# Nanobody variants against an ABM domain-containing protein

The binder covers a helical face and the adjoining strands of an ABM domain-containing protein from Gammaproteobacteria. Valine, leucine, isoleucine and phenylalanine give this surface a nonpolar centre, bordered by lysines, a glutamate and other polar side chains.

Target sequence: MGKITLSGFIDVPEHELNQVKKALVTHIELTQREVGCLVFEVTQCNTRPTRFDVYEEFVDKAAFEAHQQRVKVSDWGRVTVNVKRSYQIVEKV

Starting nanobody: QLQLVESGGGLVQAGGSMRLSCAASRNVGFEWLGWHRQAPGKQRELVAKIFLGEIDYADSVKGRFTISRDNTKNTVYLQMNSLKVEDTAVYYCAAMRFGPFKFYWGQGTQVTVSS

Folding the sequences together gives this model.
């Protein structure tokens, strides 16, 4: 069924970098344990420390939406209110 | 390439104790160190972690398990006391450092608790 991929990056305000990095560790750990999460990769850019490249795969739309709902009420969601997100989301048929 | 190697698993009777060790192949410093486990037919679950000096345990092991690290080595330990049959699982060492924000996993070590 329709696998969901998300790719892109986030830009973190310089003053929030340390607290976002701390929250990111927990966010990755929790996301990788979610049912239907196939890939969850976040990489800090070598030349722009405030930029993180993101790549995600979820088995279907339901798994992806469950992930998004968890994020909205999570510590990650709270800590990242000022983070700028630039994503492309694609459903494979 | 960075590798984590677990040791110390095996067979133990209920009520017994066992100590797991995990050594990293490089001295690179980790912000996150911990243990997960996976019982047959279940999802992998967090057992214990050390994150920036803070220690957390799963509710099911609080008071029975102790995580520690050797500040002079790249080694993390899991002391497991008062073991129960339900603690039977493959135990995985895991670690992450902020760059590149990637979890590294060991091969796993079987812990079997018999009644």
């Amino acid at each position: 069924m329709g696998k969901i991929t998300l790719s892109g990056f986030i830009d973190v305000p310089e003053h929030e970098l340390n607290q976002v990095k701390k929250a990111l560790v927990t966010h990755i750990e929790l996301t990788q344990r979610e049912v239907g999460c196939l890939v969850f990769e976040v990489t800090q850019c070598n030349t722009r420390p405030t930029r993180f490249d993101v790549y995600e795969e979820f088995v279907d739309k339901a798994a992806f939406e469950a992930h998004q709902q968890r994020v909205k009420v999570s510590d990650w969601g709270r800590v990242t209110v000022n983070v700028k997100r630039s994503y492309q989301i694609v459903e494979k048929v | 390439q960075l590798q984590l190697v677990e040791s110390g698993g095996g067979l133990v009777q209920a009520g017994g104790s066992m100590r797991l060790s995990c050594a990293a192949s490089r001295n690179v410093g980790f912000e996150w160190l911990g243990w997960h486990r996976q019982a047959p037919g279940k999802q992998r679950e967090l057992v214990a972690k050390i994150f920036l000096g803070e220690i957390d345990y799963a509710d099911s092991v609080k008071g029975r398990f102790t995580i520690s690290r050797d500040n002079t080595k790249n080694t993390v330990y899991l002391q497991m006391n008062s073991l129960k049959v339900e603690d039977t699982a493959v135990y995985y060492c895991a670690a992450m450092r902020f760059g590149p924000f990637k979890f590294y996993w060991g091969q796993g070590t079987q812990v079997t608790v018999s009644s």

Residues are numbered sequentially along each chain, not by an antibody scheme, and all mutations are in the binder. At the start, side chains from all three binding loops (CDR1, CDR2 and CDR3) converge on target Val25. Each design is made from, and compared with, the best one so far, called the reference. All structures and binding effects described here are computed, and none has been measured.

(1) Trp32Tyr/Pro100Arg changes a CDR1 residue resting on target Val25 and a CDR3 residue that grazes target Val42, Thr43 and Gln44. The predicted gain is large, and this design becomes the reference. Tyr32 stays on Val25, Arg100 lies against Thr43, and the binder shifts. Its Glu31 forms a salt bridge with target Lys21 and CDR2 gains contacts, while its Phe98 leaves the helix. The new seating may explain the gain, but neither mutation can be credited alone.

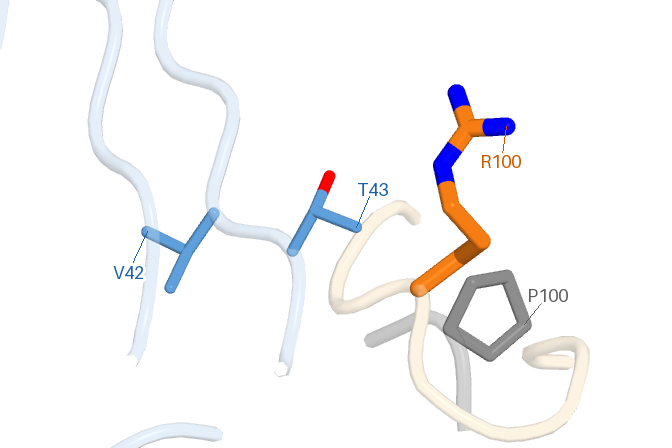
Pro100Arg beside target Val42 and Thr43, with the old side chain gray, the new one orange and target residues blue. The close-ups each come from a single predicted structure, whose polar contacts are dashed; the discussion ignores those that don't recur across predictions.

(2) Glu54Asp/Arg100Gln/Phe101Tyr alters a CDR2 salt bridge to target Lys22, the contact with target Thr43, and a CDR3 ring seated among target Lys21, Leu24, Val25, Ile28, Val42 and Phe52. The predicted effect is positive, and all three mutations are carried forward. Asp54 keeps the bridge, Gln100 only brushes Val42, and Tyr101 retains the ring's partners except Val25. Binder Arg44, in the framework, adds a backbone hydrogen bond with target Arg33, which may contribute.

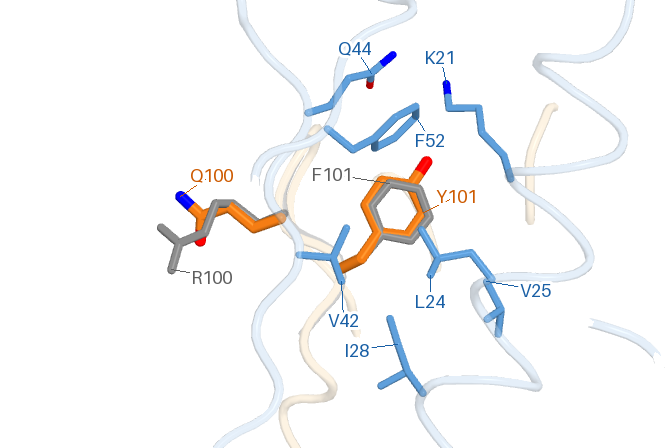
Phe101Tyr and Arg100Gln with target Leu24, Ile28, Val42 and Phe52.

(3) Glu31Leu/Phe51Leu/Asp54Ser replaces the acids paired with target Lys21 and Lys22, along with a CDR2 ring touching both lysines and Val25. The combination is expected to reduce affinity sharply. Both new leucines reach Val25, but Ser54 has no stable partner and binder Leu52 loses target Asn18 and Lys21. Removing both salt bridges at once is a plausible cause.

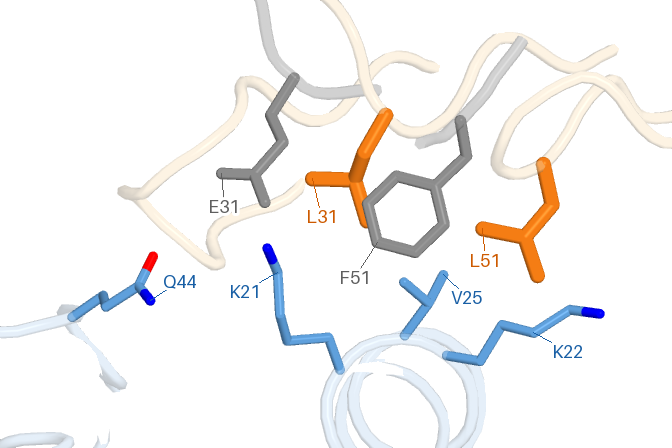
Phe51Leu and Glu31Leu near target Lys21, Lys22 and Val25.

(4) Glu31Trp/Met96Lys exchanges the acid paired with target Lys21 and a CDR3 methionine lying on target Val25. A large loss is predicted. The binder cannot be placed reliably, so its contacts are unknown. A charge beside nonpolar Val25, or a bulky ring in place of the acid, could be responsible.

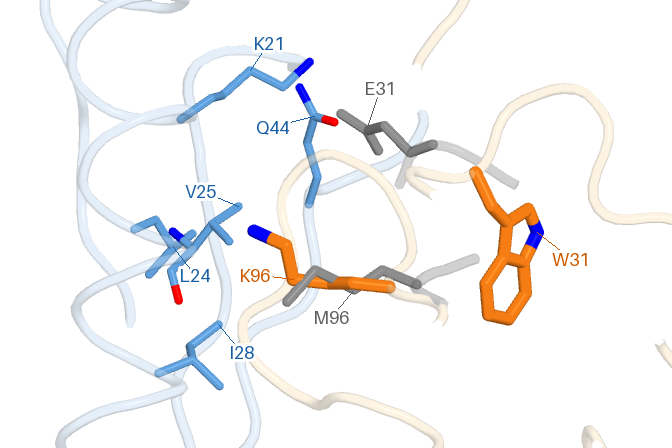
Glu31Trp and Met96Lys laid onto the reference pose, near target Lys21, Val25 and Ile28.

(5) Gln100Asn/Tyr101Phe shortens a side chain that skims target Val42 and removes the hydroxyl from the ring beside target Leu24, Ile28 and Phe52. The pair is predicted to be deleterious. Asn100 remains peripheral, while Phe101 keeps the backbone hydrogen bond to Val42 and adds target Val25. These contacts do not explain the loss.

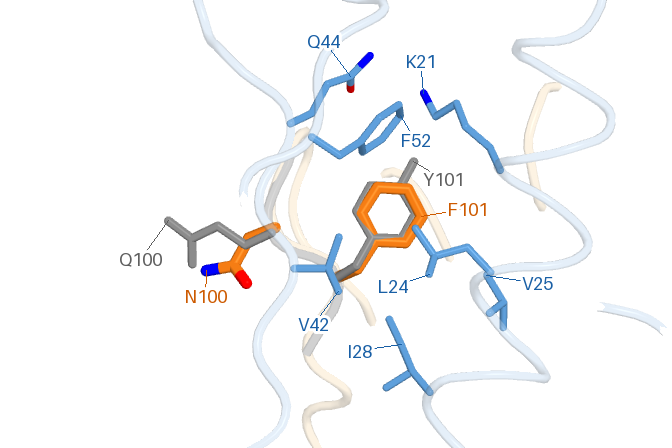
Tyr101Phe and Gln100Asn with target Leu24, Val25, Val42 and Phe52.

(6) Glu31Trp/Phe51Tyr/Gly99Ile changes the partner of target Lys21, the ring over target Lys21, Lys22 and Val25, and a CDR3 glycine bonded backbone to backbone with target Gln44. The predicted effect is strongly negative. Ile99 preserves that bond, but Trp31 makes no lasting contact, Tyr51 loses Lys21, and binder Tyr101 loses both Lys21 and its hydrogen bond to target Val42. The added bulk may unsettle the loops, outweighing a new salt bridge from binder Arg44 to target Glu29.

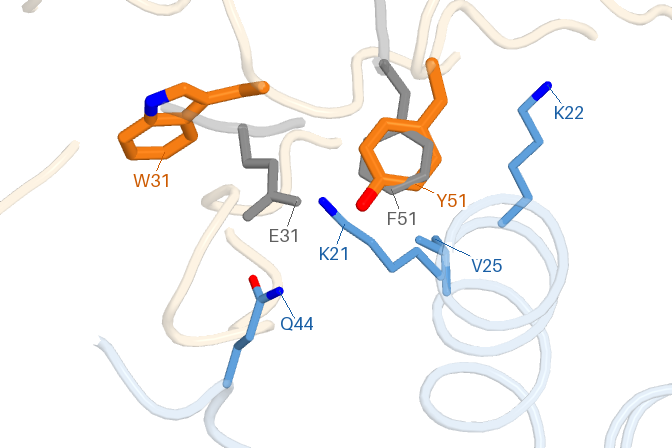
Phe51Tyr and Glu31Trp beside target Lys21, Lys22 and Val25.

(7) Glu31Gly/Gln100Val removes the side chain bridging to target Lys21 and replaces one in marginal contact with target Val42. The design is predicted to be neutral, and the reference stands. Gly31 has no steady contact, Val100 stays at the margin, and binder His36 gains a hydrogen bond to target Glu29. The Lys21 bridge appears dispensable here, although the other changes may compensate for it.

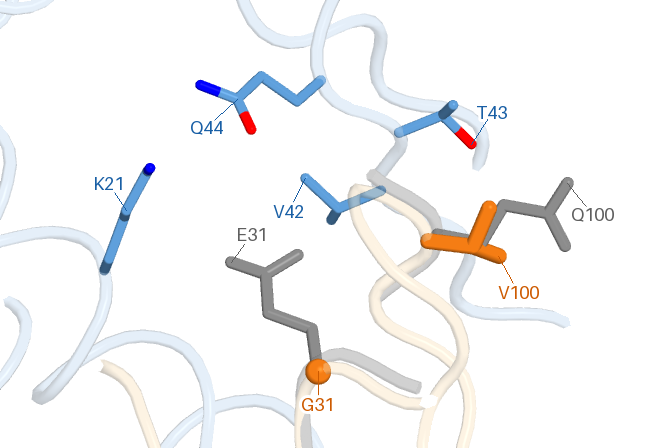
Glu31Gly and Gln100Val with target Lys21, Val42 and Thr43.

(8) Glu31Asp/Phe51Asn shortens the acid paired with target Lys21 and substitutes a small amide for the ring covering target Lys21, Lys22 and Val25. The result is a predicted loss. Asp31 hardly reaches Lys21, and Asn51 hydrogen-bonds to the backbone of Lys22. Binder His36 again bonds to target Glu29, but these polar contacts probably do not repay the lost packing and salt bridge together.

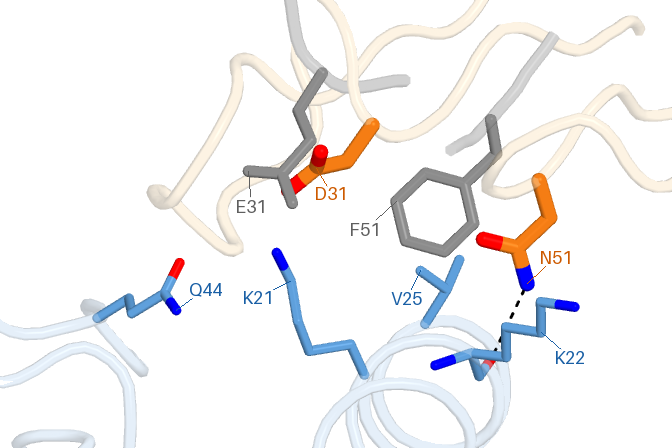
Phe51Asn and Glu31Asp near target Lys21, Lys22 and Val25.

(9) Gly99Lys/Phe103Val alters the glycine bonded to target Gln44 and a CDR3 ring spanning target Val25, Ile28 and Glu29. It is predicted to be highly deleterious, and no dependable binding mode emerges. Valine may be too small to cover this stretch of helix, and lysine may restrict a loop shape that glycine allows.

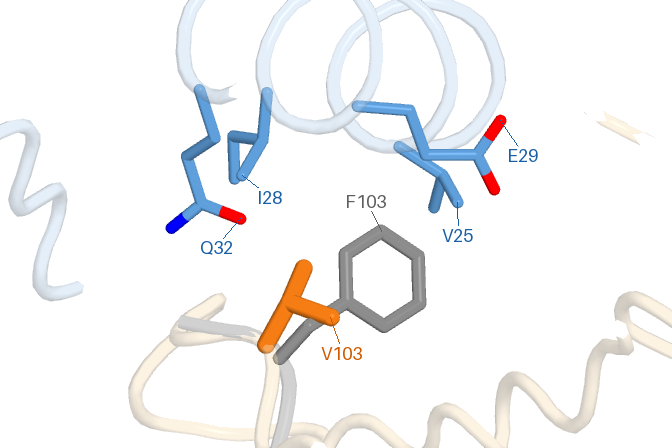
Phe103Val with target Val25, Ile28, Glu29 and Gln32.

(10) Tyr101Phe alone modifies the ring that contacts target Lys21, Leu24, Ile28, Val42 and Phe52. It is expected to reduce affinity. Phe101 keeps all these partners and adds target Val25, so the contacts offer no clear reason. The hydroxyl seems useful in this background, and its removal could account for design 5.

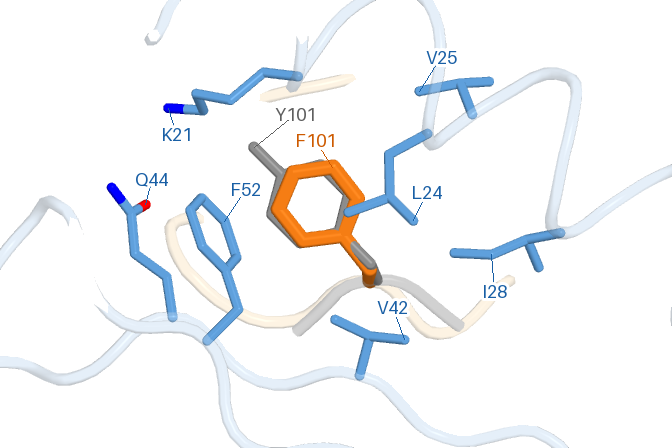
Tyr101Phe among target Lys21, Leu24, Ile28, Val42 and Phe52.

(11) Tyr32Glu puts an acid in place of the CDR1 ring on target Val25. The predicted loss is large, and the binder's position becomes uncertain. Tryptophan and tyrosine can both cover the valine, whereas a carboxylate would probably pay to shed water there without finding a charged partner.

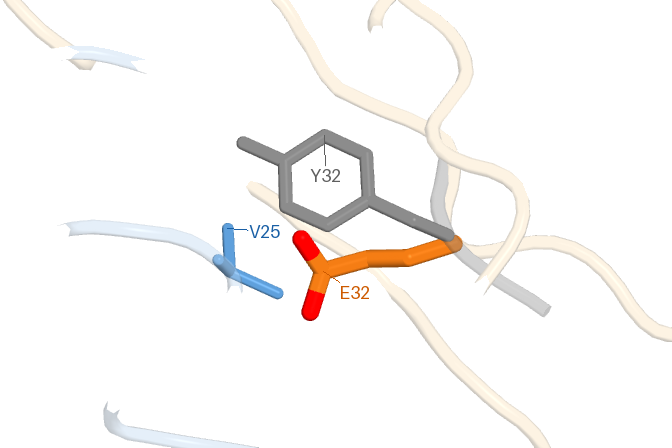
Tyr32Glu laid onto the reference pose beside target Val25.

(12) Phe51Leu alone trims the side chain lying across target Lys21, Lys22 and Val25. The mutation is predicted to be beneficial and enters the reference. Leu51 keeps only Lys22, while binder Phe98 returns to Lys21 and Val25. Binder Glu31 gives up its salt bridge, and binder Leu52 leaves target Asn18 and Lys21. The smaller residue may let CDR3 settle onto the helix. The loss in design 3 therefore probably depends on the accompanying mutations.

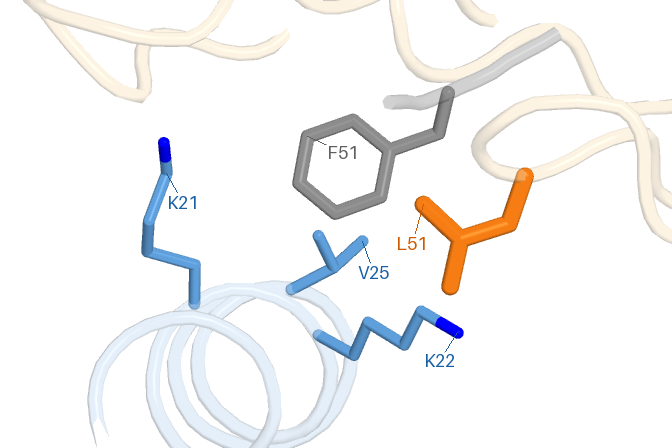
Phe51Leu with target Lys21, Lys22 and Val25.

(13) Leu51Phe/Gln100Asp/Tyr101Phe changes the leucine on target Lys22, the glutamine skirting target Val42 and Thr43, and the ring on target Leu24, Ile28 and Phe52. A strongly negative effect is predicted. Both new phenylalanines broaden their contacts and binder Glu31 regains its bridge, yet binder Phe98 comes off the helix. Its displacement may matter, as may the acid at position 100, but the effects are not separated.

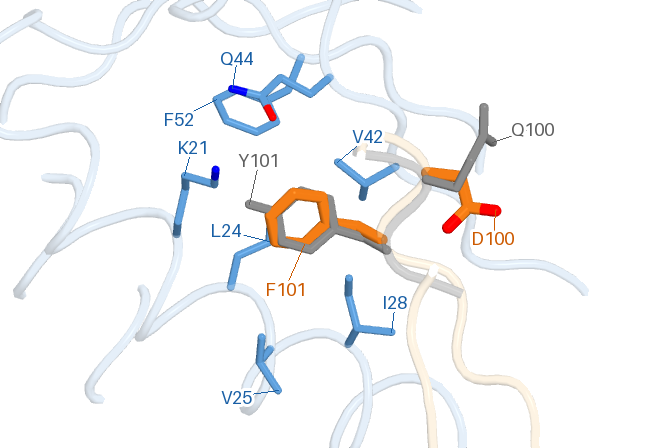
Tyr101Phe and Gln100Asp near target Leu24, Ile28, Val42 and Phe52.

(14) Lys49Asn/Leu52Tyr replaces two CDR2 residues, the first just reaching target Thr26 and the second resting on target Lys22. Affinity is expected to fall substantially. Asn49 finds no stable partner, and Tyr52 spreads over target Lys21 and Lys22. In CDR3, Phe98 disengages and Gly99 loses its hydrogen bond to target Gln44. As with Phe51, a ring in CDR2 may compete with Phe98 for the helix.

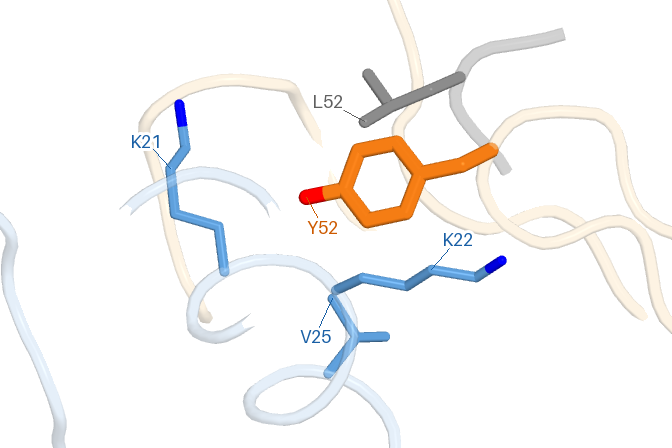
Leu52Tyr beside target Lys21, Lys22 and Val25.

(15) Gln100Arg/Tyr101Phe changes the residue lightly touching target Val42 and Thr43 and the ring against target Leu24, Ile28 and Phe52. The pair is expected to enhance affinity, and the design becomes the reference. Arg100 remains a light contact, and Phe101 adds target Lys21, which explains little. Given design 10, arginine is the likelier contributor, but that comparison has Phe51 in the binder, and neither mutation is isolated alongside Leu51.

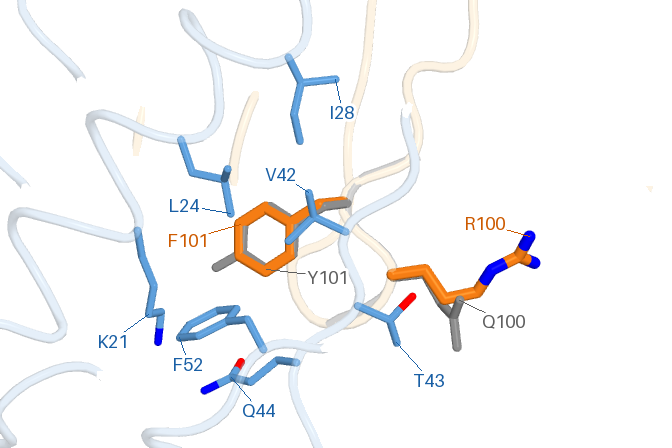
Tyr101Phe and Gln100Arg with target Lys21, Leu24, Ile28, Thr43 and Phe52.

(16) Tyr32Ile/Leu51Asp/Phe101Glu replaces the ring on target Val25, the leucine on target Lys22, and the ring among target Lys21, Leu24, Ile28 and Phe52. The predicted effect is strongly negative, with no reliable placement of the binder. Two acids now stand where nonpolar side chains packed, and burying Glu101 seems especially costly, although any of the three mutations could contribute.

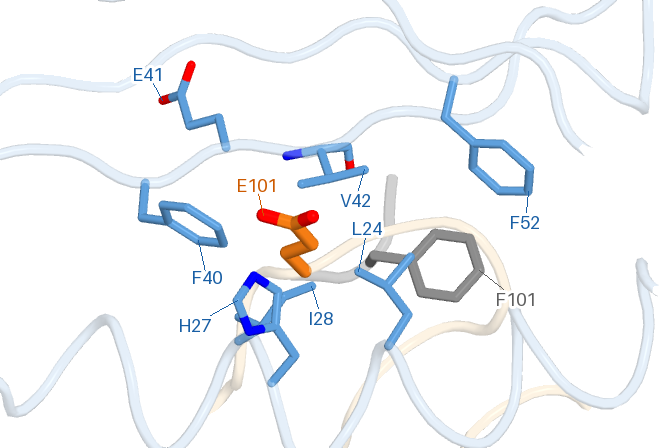
Phe101Glu laid onto the reference pose, near target Leu24, Ile28, Val42 and Phe52.

(17) Phe98Asn substitutes a small polar residue for the CDR3 ring on target Lys21 and Val25. This single mutation brings a large predicted loss. Asn98 makes no persistent contact, and binder His36 leaves target Glu29. Binder Glu31 regains Lys21 and CDR2 adds contacts, but these apparently cannot replace the ring's cover of the valine and the lysine's aliphatic stem.

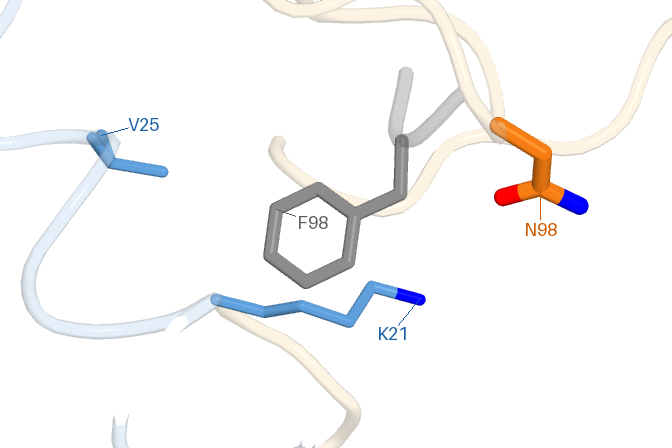
Phe98Asn beside target Lys21 and Val25.

(18) Met96Phe/Phe101Gln enlarges a residue on target Val25 and puts an amide in place of the ring contacting target Lys21, Leu24, Ile28 and Phe52. The design is predicted to be severely deleterious, and its binding geometry is unresolved. Glutamine probably suits the nonpolar patch poorly, and a rigid ring may not fit where flexible methionine does.

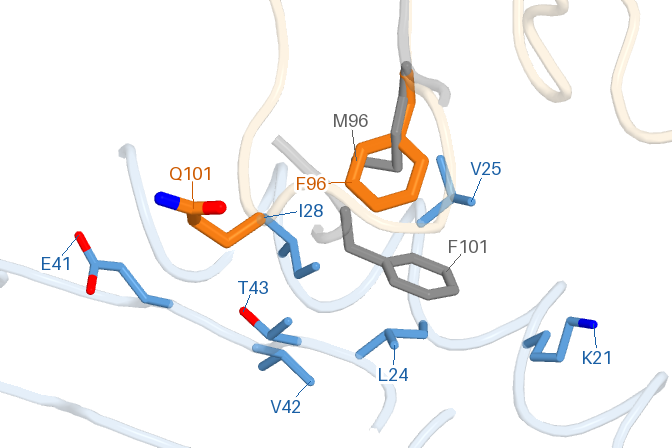
Phe101Gln and Met96Phe laid onto the reference pose, near target Leu24, Val25 and Ile28.

Design 15 is the best overall, with a confidently modelled interface and a large predicted gain over the start. Its net mutations are Trp32Tyr/Phe51Leu/Glu54Asp/Pro100Arg.

Final nanobody: QLQLVESGGGLVQAGGSMRLSCAASRNVGFEYLGWHRQAPGKQRELVAKILLGDIDYADSVKGRFTISRDNTKNTVYLQMNSLKVEDTAVYYCAAMRFGRFKFYWGQGTQVTVSS

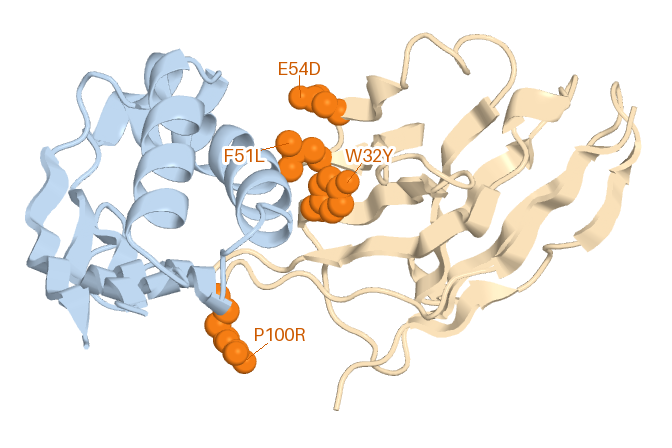
The final complex, with the target pale blue, the binder pale orange and side chains that differ from the start as orange spheres.

The predictions favor a binder that covers target Val25 and its neighbors with aromatic and nonpolar side chains. Binder Tyr32, Met96, Phe98 and Phe103 surround the valine, and single mutations give the most direct support for the rings at 32 and 98. Binder position 101 favors an aromatic ring against target Leu24, Ile28 and Phe52, with both tyrosine and phenylalanine appearing in improved designs. In CDR2, leucines at 51 and 52 meet target Lys22 and seem to leave room for binder Phe98.

Around this core, the favored design pairs an acid at binder position 54 with target Lys22 and bonds the backbone of binder Gly99 to target Gln44. Framework His36 and Arg44 meet target Glu29 and Arg33. Binder position 100 is peripheral and carries arginine in the best design, while the salt bridge from binder Glu31 is expendable. The predictions disfavor charged or small polar residues at the packing positions, removal of both lysine-facing acids together, and extra CDR2 contacts gained at the expense of CDR3.